# Shaping a nanobody against a phage gp6-like connector protein

The target is a phage gp6-like head-tail connector protein from Brucellaceae. Its binding site combines a largely nonpolar helical surface with neighboring loops.

Target sequence: MSLSRRRASTVAVDLDRLKRHLRIEFDDEDTELEGYLAAAQGSALRYMNRDTVPAGAEAEVDAAVLLIAGDLYENRERQSTAELFENRSARWLLDPYRLLRI

Starting nanobody (VHH) sequence: EVQLVESGGGVVQPGGSLRLSCAASGFTSDIYFMYWYRQAAGIERELIASINSEDIIYYVDSVKGRFTISRDNSENTMYLQMNSLRAEDTGLYYCASLEIDRDGGVSINPYWGQGTLVTVSS

Predicted complex (target, then binder):
Amino acid sequence: MSLSRRRASTVAVDLDRLKRHLRIEFDDEDTELEGYLAAAQGSALRYMNRDTVPAGAEAEVDAAVLLIAGDLYENRERQSTAELFENRSARWLLDPYRLLRI
Amino acid sequence: EVQLVESGGGVVQPGGSLRLSCAASGFTSDIYFMYWYRQAAGIERELIASINSEDIIYYVDSVKGRFTISRDNSENTMYLQMNSLRAEDTGLYYCASLEIDRDGGVSINPYWGQGTLVTVSS
Repeated sequence: MSLSRRRASTVAVDLDRLKRHLRIEFDDEDTELEGYLAAAQGSALRYMNRDTVPAGAEAEVDAAVLLIAGDLYENRERQSTAELFENRSARWLLDPYRLLRI
Repeated sequence: EVQLVESGGGVVQPGGSLRLSCAASGFTSDIYFMYWYRQAAGIERELIASINSEDIIYYVDSVKGRFTISRDNSENTMYLQMNSLRAEDTGLYYCASLEIDRDGGVSINPYWGQGTLVTVSS
């Protein structure tokens, strides 16, 4: 059985972990937070140019997803800002795993 | 408090070798990520190698096959063995790290060493 990293390519960061990261103690925003998690996971995979989380990099990708989702949450009311927020720490976590398009 | 101290830089001829060390202390988690960056004059810092908590290793293409990252857990020290050095490898080499805290949050500020200078010249 080669699934020792079982579920590494699926949802590894759940809502409870995101809420702990953001220090959110209420359930009122759970549906929105799940949306931010999904968007963050998609952003991390697109940044790496990958369909799935690389084997062995789960901790870095999980951390990057938390940072990206947190940024999405923090910026949810800044639609008038043209500035693209770029999380430097999330990029540093993901950079080793980027696949270049040739 | 996490502290990173680089050593091993110096002046070397093209084709030569150097071994850099990064002595690390102060981590409070079993999960941390270690990086080597370099900065040539007038250029942004570039990630050149990393090793994660599962010993997964990355190299940028320009150093792949010439540099080897390794870790000695008994000494809390990461190494970068640099072979076949070229003039374009000249720069200030930094050790860096990120740590995952016990509550599953992420420290967003990496820890940096002060850098060790590598000069490749004839």

Numbering runs sequentially along each chain, without an antibody scheme. At the start, the binder's CDR1 lies against target A59, E60 and L93, CDR2 meets G56, E60, P96 and Y97, and CDR3 covers A63, L66, L67, W92 and L93.

All structures and outcomes here are computed predictions, and no binding has been measured. Each candidate is compared with the working design, the best one so far.

## CDR2 and the middle of CDR3

Q: What does I56T+R102L, in CDR2 and CDR3, do?

A: The pair underperforms in silico and is dropped. Binder I56 originally rests on target G56, while R102 has no steady partner. The candidate cannot be placed reliably on the target, and neither replacement can be blamed alone.

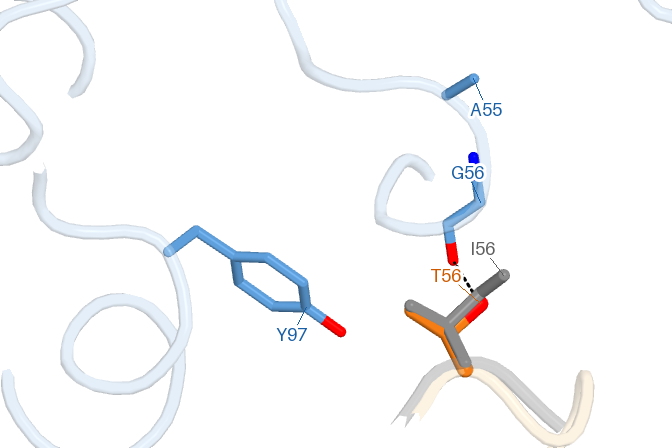
I56T near target A55, G56 and Y97, with the old side chain gray, the new one orange and target residues blue. In every panel, a dashed line is a polar contact in that particular model; the description keeps to bonds found in a majority of the models.

Q: How does R102F fare in CDR3?

A: It outperforms the working design in silico and is kept. Unlike the arginine, the phenylalanine settles against target A59, D62, A63 and L66. Binder I100 also gains target A63 and L93, though binder F33 leaves A59. The small alanines probably make room for a flat, nonpolar ring.

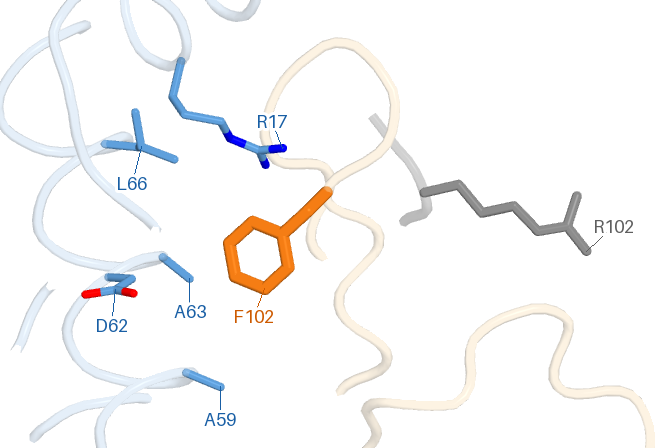
R102F beside target A59, D62, A63 and L66, with the old binder laid onto the new pose.

Q: What happens with I56S in CDR2?

A: This candidate underperforms badly in silico and is discarded. No dependable binding geometry emerges. Serine may be too small and polar to cover target G56 as isoleucine does.

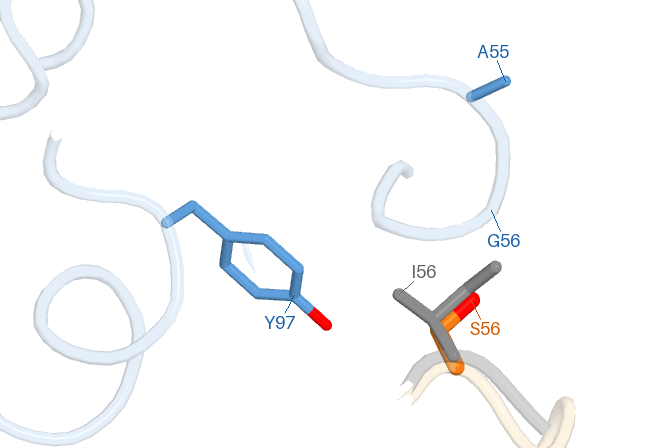
I56S near target A55, G56 and Y97.

Q: What about Y58T, further along CDR2?

A: It outperforms in silico and joins the working design. Tyrosine only leans on target P96, whereas threonine touches P96 and Y97 and hydrogen-bonds to the P96 backbone. Binder Y35 and L47 gain packing around target D95 and P96, although binder F33 and E54 lose contacts. The shorter side chain may let this face sit closer.

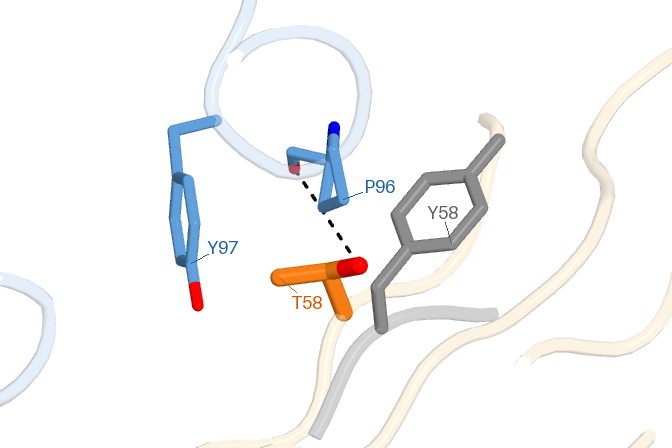
Y58T beside target P96 and Y97.

Q: Does S97Y, at the base of CDR3, change anything?

A: The result is about level in silico, so serine stays. Neither side chain at binder position 97 makes lasting contact with the target, which may explain the indifference.

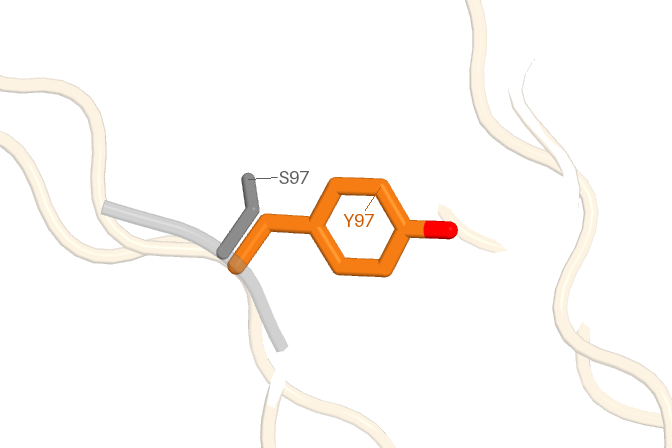
S97Y, with no target residue close enough to be drawn.

## Hydrogen-bonding positions and their surroundings

Q: What follows from N52F in CDR2?

A: It underperforms by a wide margin in silico, and asparagine stays. Binder N52 hydrogen-bonds to target E60, Y97 and the backbone of G56. A phenyl ring cannot supply those bonds and needs more space, a likely reason the candidate finds no convincing placement.

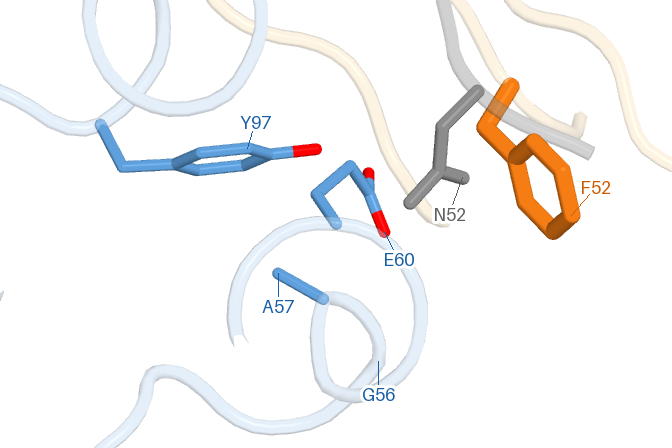
N52F near target G56, A57, E60 and Y97, with the variant laid onto the earlier design's pose.

Q: How does Y35W in CDR1 compare?

A: It roughly matches the working design in silico and is not adopted. Tyrosine hydrogen-bonds to the backbone of target W92 and touches P96, while tryptophan packs against W92 instead. The new packing may offset what is lost.

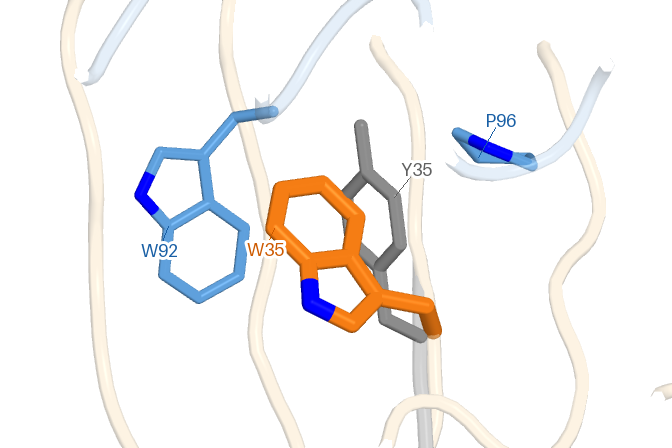
Y35W beside target W92 and P96.

Q: What is the effect of G104S in CDR3?

A: Little changes in silico, and glycine remains. It only grazes target R20 and H21, and serine merely adds a brush with R23, suggesting a peripheral position.

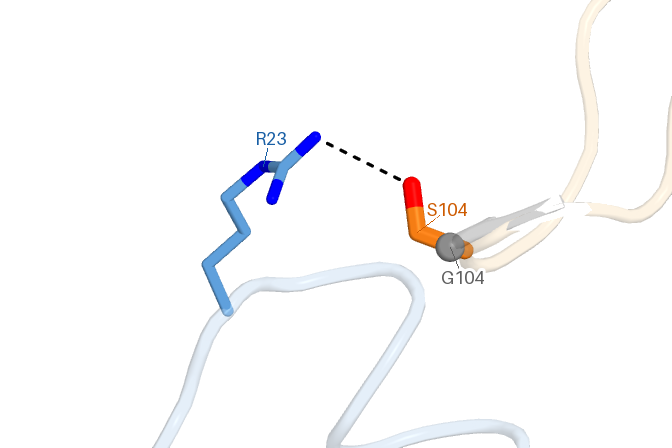
G104S near target R23.

Q: And V106Y, in the same loop?

A: The candidate underperforms heavily in silico and is set aside. Valine nestles among target H21, A63, L66 and L67, with its backbone hydrogen-bonded to H21. Tyrosine bonds to the A63 backbone but gives up the H21 bond and the L67 contact. Binder I100 and F102 also lose packing, so the large ring probably displaces the loop.

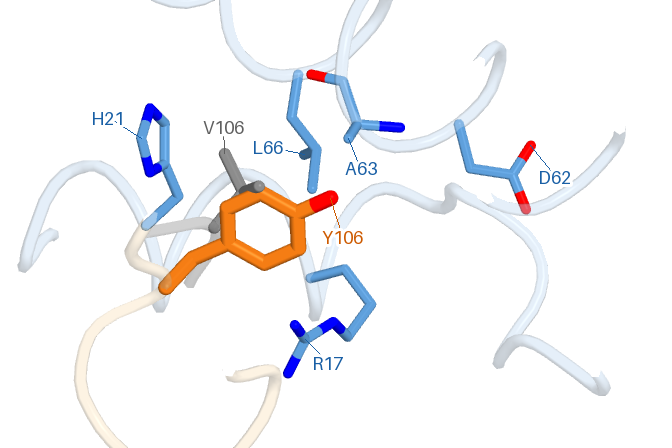
V106Y among target H21, A63 and L66, with the old binder laid onto the new pose.

Q: Where does T58Y+F102E, spanning CDR2 and CDR3, lead?

A: Together they underperform in silico, so binder T58 and F102 stay. Restoring tyrosine removes the hydrogen bond to target P96 and some nearby packing. Glutamate trades the ring's contacts on the helix for a salt bridge with target R17. The earlier Y58T result suggests the reversal contributes, but glutamate's share is unknown.

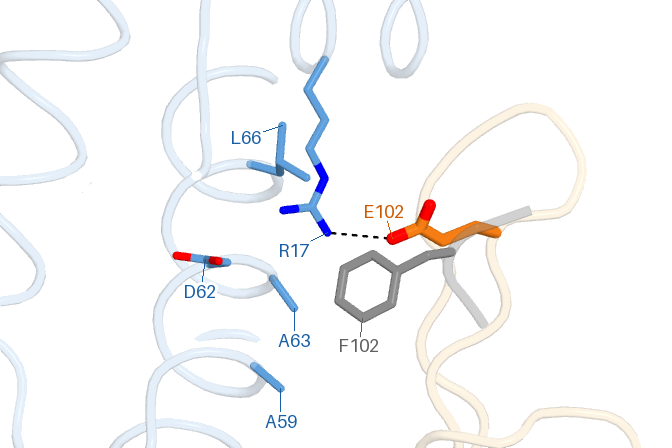
F102E near target R17, A59, D62, A63 and L66.

## The flanks of CDR3 and the tip of CDR2

Q: What does S97D do at the base of CDR3?

A: It performs about the same in silico and is not kept. Aspartate, like serine, finds no steady partner. Framework residue W112 of the binder loses contact with target W92 at no evident cost.

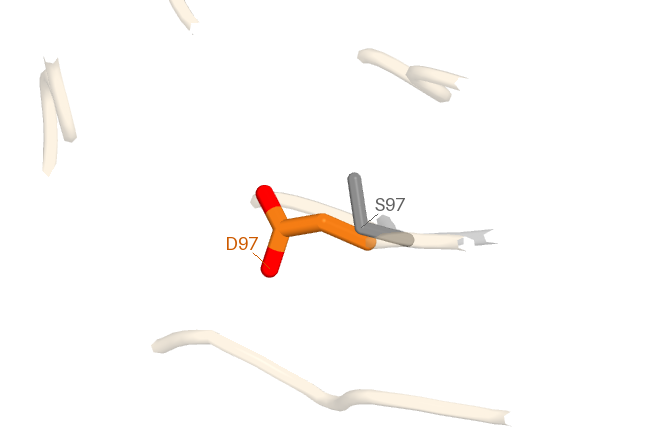
S97D, with no target residue near enough to be shown.

Q: How about L98F, next door?

A: The two designs are roughly tied in silico, and leucine stays. Leucine touches target W92 and L93, while phenylalanine keeps only W92. Binder F33 picks up L93, perhaps compensating.

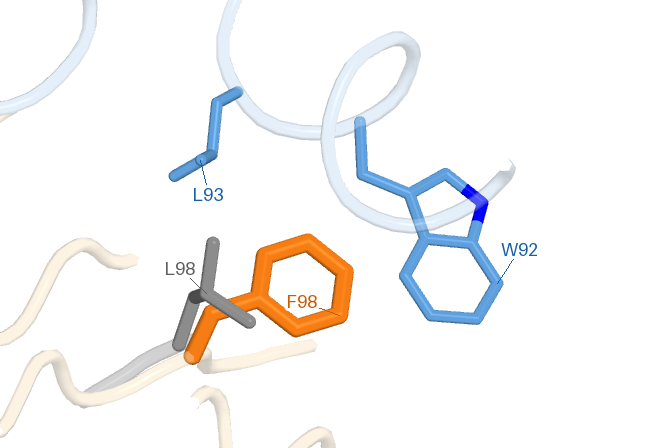
L98F beside target W92 and L93.

Q: What comes of E54R+P110I, in CDR2 and CDR3?

A: The pair outperforms in silico, and both replacements carry forward. Binder E54 hardly reaches target G56, whereas arginine lies against it and forms a salt bridge with target E58. A positive charge plausibly suits this acidic stretch. Binder I110 contacts target W92 as proline did, while binder W112 loses that contact. Neither replacement is tested alone, so the credit cannot be divided.

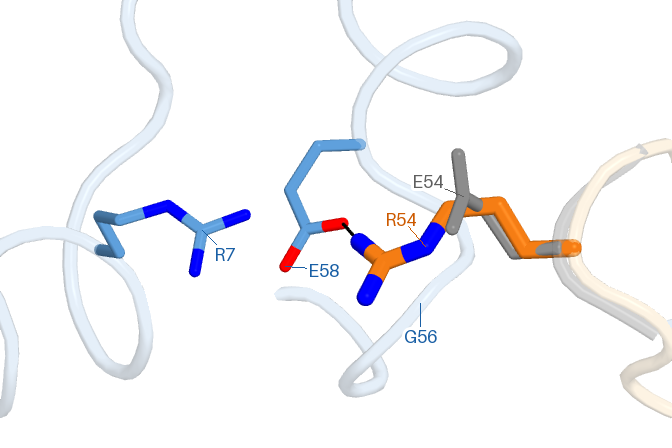
E54R near target R7, G56 and E58.

Q: How does I100P in CDR3 perform?

A: It underperforms in silico and is rejected. Isoleucine spans target A63 and L93, but proline holds neither, and binder V106 loses its packing against target H21. Proline's shorter reach and constrained backbone may both matter.

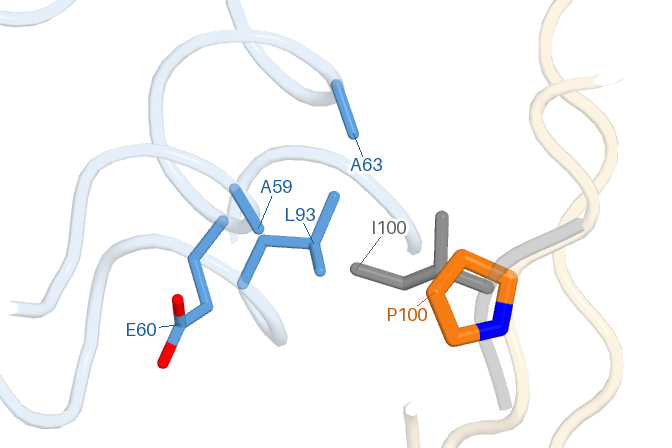
I100P near target A59, E60, A63 and L93.

Q: What does I56L bring to CDR2?

A: It comes out about even in silico, leaving isoleucine in place. Leucine keeps target G56 and adds A57 and Y97 without a clear benefit. Set beside I56S, this suggests that nonpolar bulk matters more than exact branching.

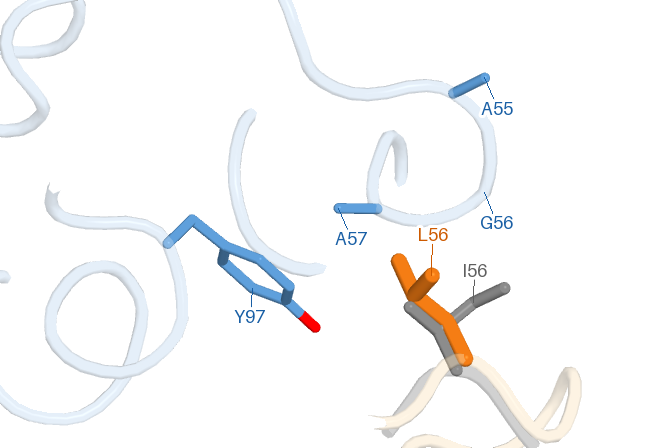
I56L beside target G56, A57 and Y97.

## CDR1 and the surface around target A59

Q: What happens with F102Y in CDR3?

A: The candidate is on a par with the working design in silico, and phenylalanine stays. The original ring here contacts target A59, D62 and A63, while tyrosine only skims R17 and A59. The contacts do not explain why this loss is tolerated.

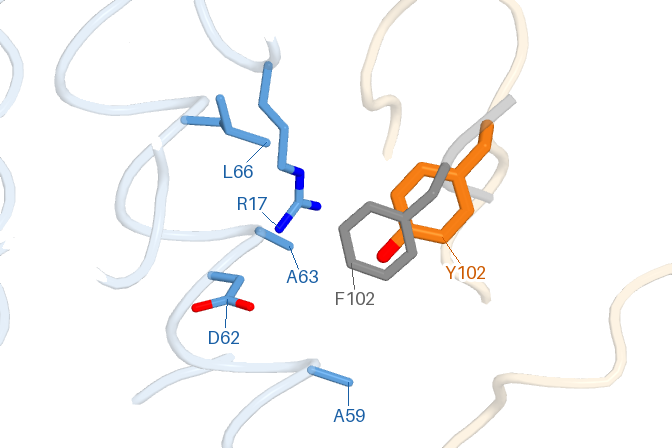
F102Y near target R17, A59, D62 and A63.

Q: How does I31T in CDR1 fare?

A: There is no clear difference in silico, so isoleucine remains. Both side chains only brush target A59, and their polarity seems to matter little at this edge.

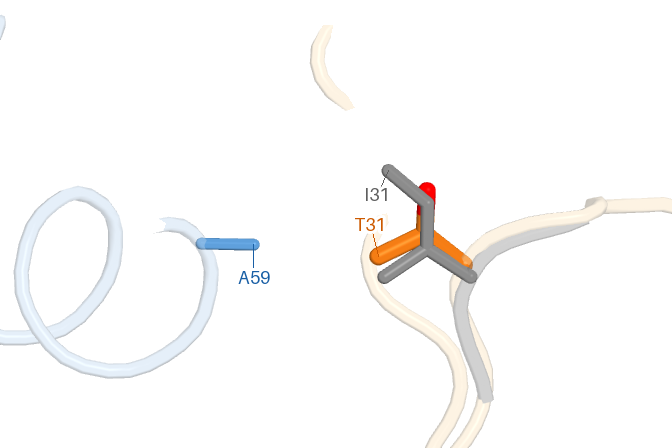
I31T near target A59.

Q: What about F33M, also in CDR1?

A: It outperforms in silico and becomes the working design. At this stage phenylalanine rests only on target E60. Methionine keeps that contact and extends to target L93, P96 and Y97, probably because a flexible chain fits between them better than a rigid ring.

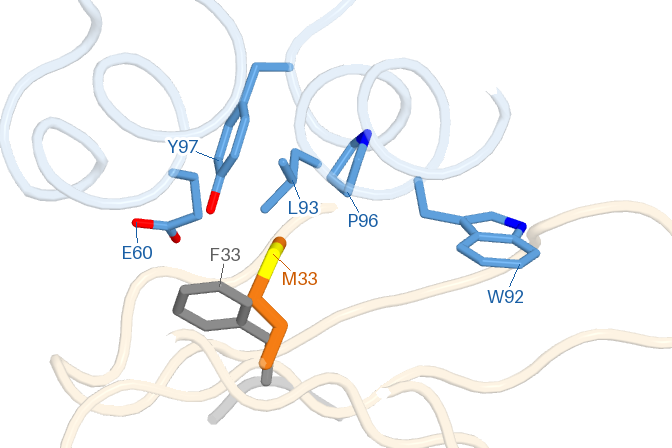
F33M among target E60, L93, P96 and Y97.

Q: What does Y35R do in the same loop?

A: It underperforms sharply in silico, and tyrosine is retained. Binder Y35 bonds to the backbone of target W92 and lies against P96, whereas the arginine candidate has no trustworthy pose. Since tryptophan is tolerated, the position seems to prefer an uncharged aromatic side chain.

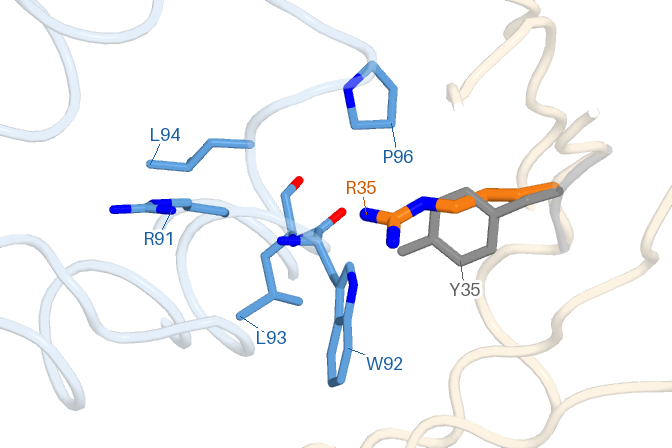
Y35R near target R91, W92 and P96, with the variant laid onto the earlier design's pose.

## The whole interface

The best design overall carries F33M+E54R+Y58T+R102F+P110I. It far outperforms the start in silico, and its interface is predicted with confidence.

Final sequence: EVQLVESGGGVVQPGGSLRLSCAASGFTSDIYMMYWYRQAAGIERELIASINSRDIITYVDSVKGRFTISRDNSENTMYLQMNSLRAEDTGLYYCASLEIDFDGGVSINIYWGQGTLVTVSS

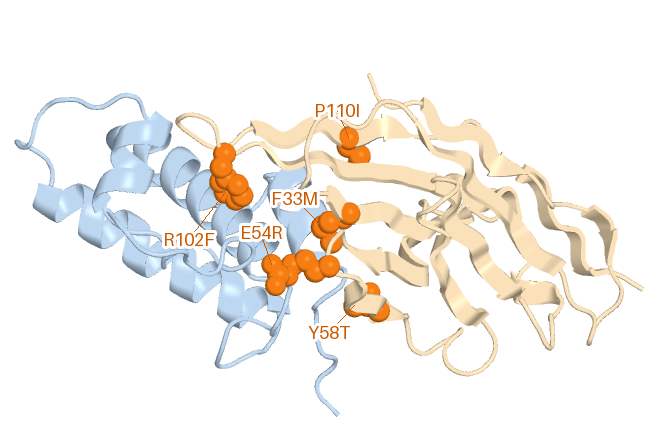
The final complex, with the target pale blue, the binder pale orange and side chains that differ from the start as orange spheres.

The predictions favor nonpolar CDR3 side chains over the target's helices. Binder I100, F102 and V106 cover the patch around target A63, while binder L98, I108 and I110 cover target W92 and L93. Position 102 does well with an aromatic ring, and position 106 with compact valine.

Around target P96 and Y97, they favor flexible methionine at binder position 33, an aromatic residue at 35 and small threonine at 58. Beside target G56, they favor the hydrogen bonds of binder N52 and isoleucine or leucine at binder position 56. Binder R54 and I110 are supported only as a pair, and the R54 salt bridge is not among the final design's contacts.

The replacements tried at binder positions 31, 97 and 104 make little difference. The predictions argue against a bulky ring at 52 or 106, a small polar residue at 56, arginine at 35 and proline at 100.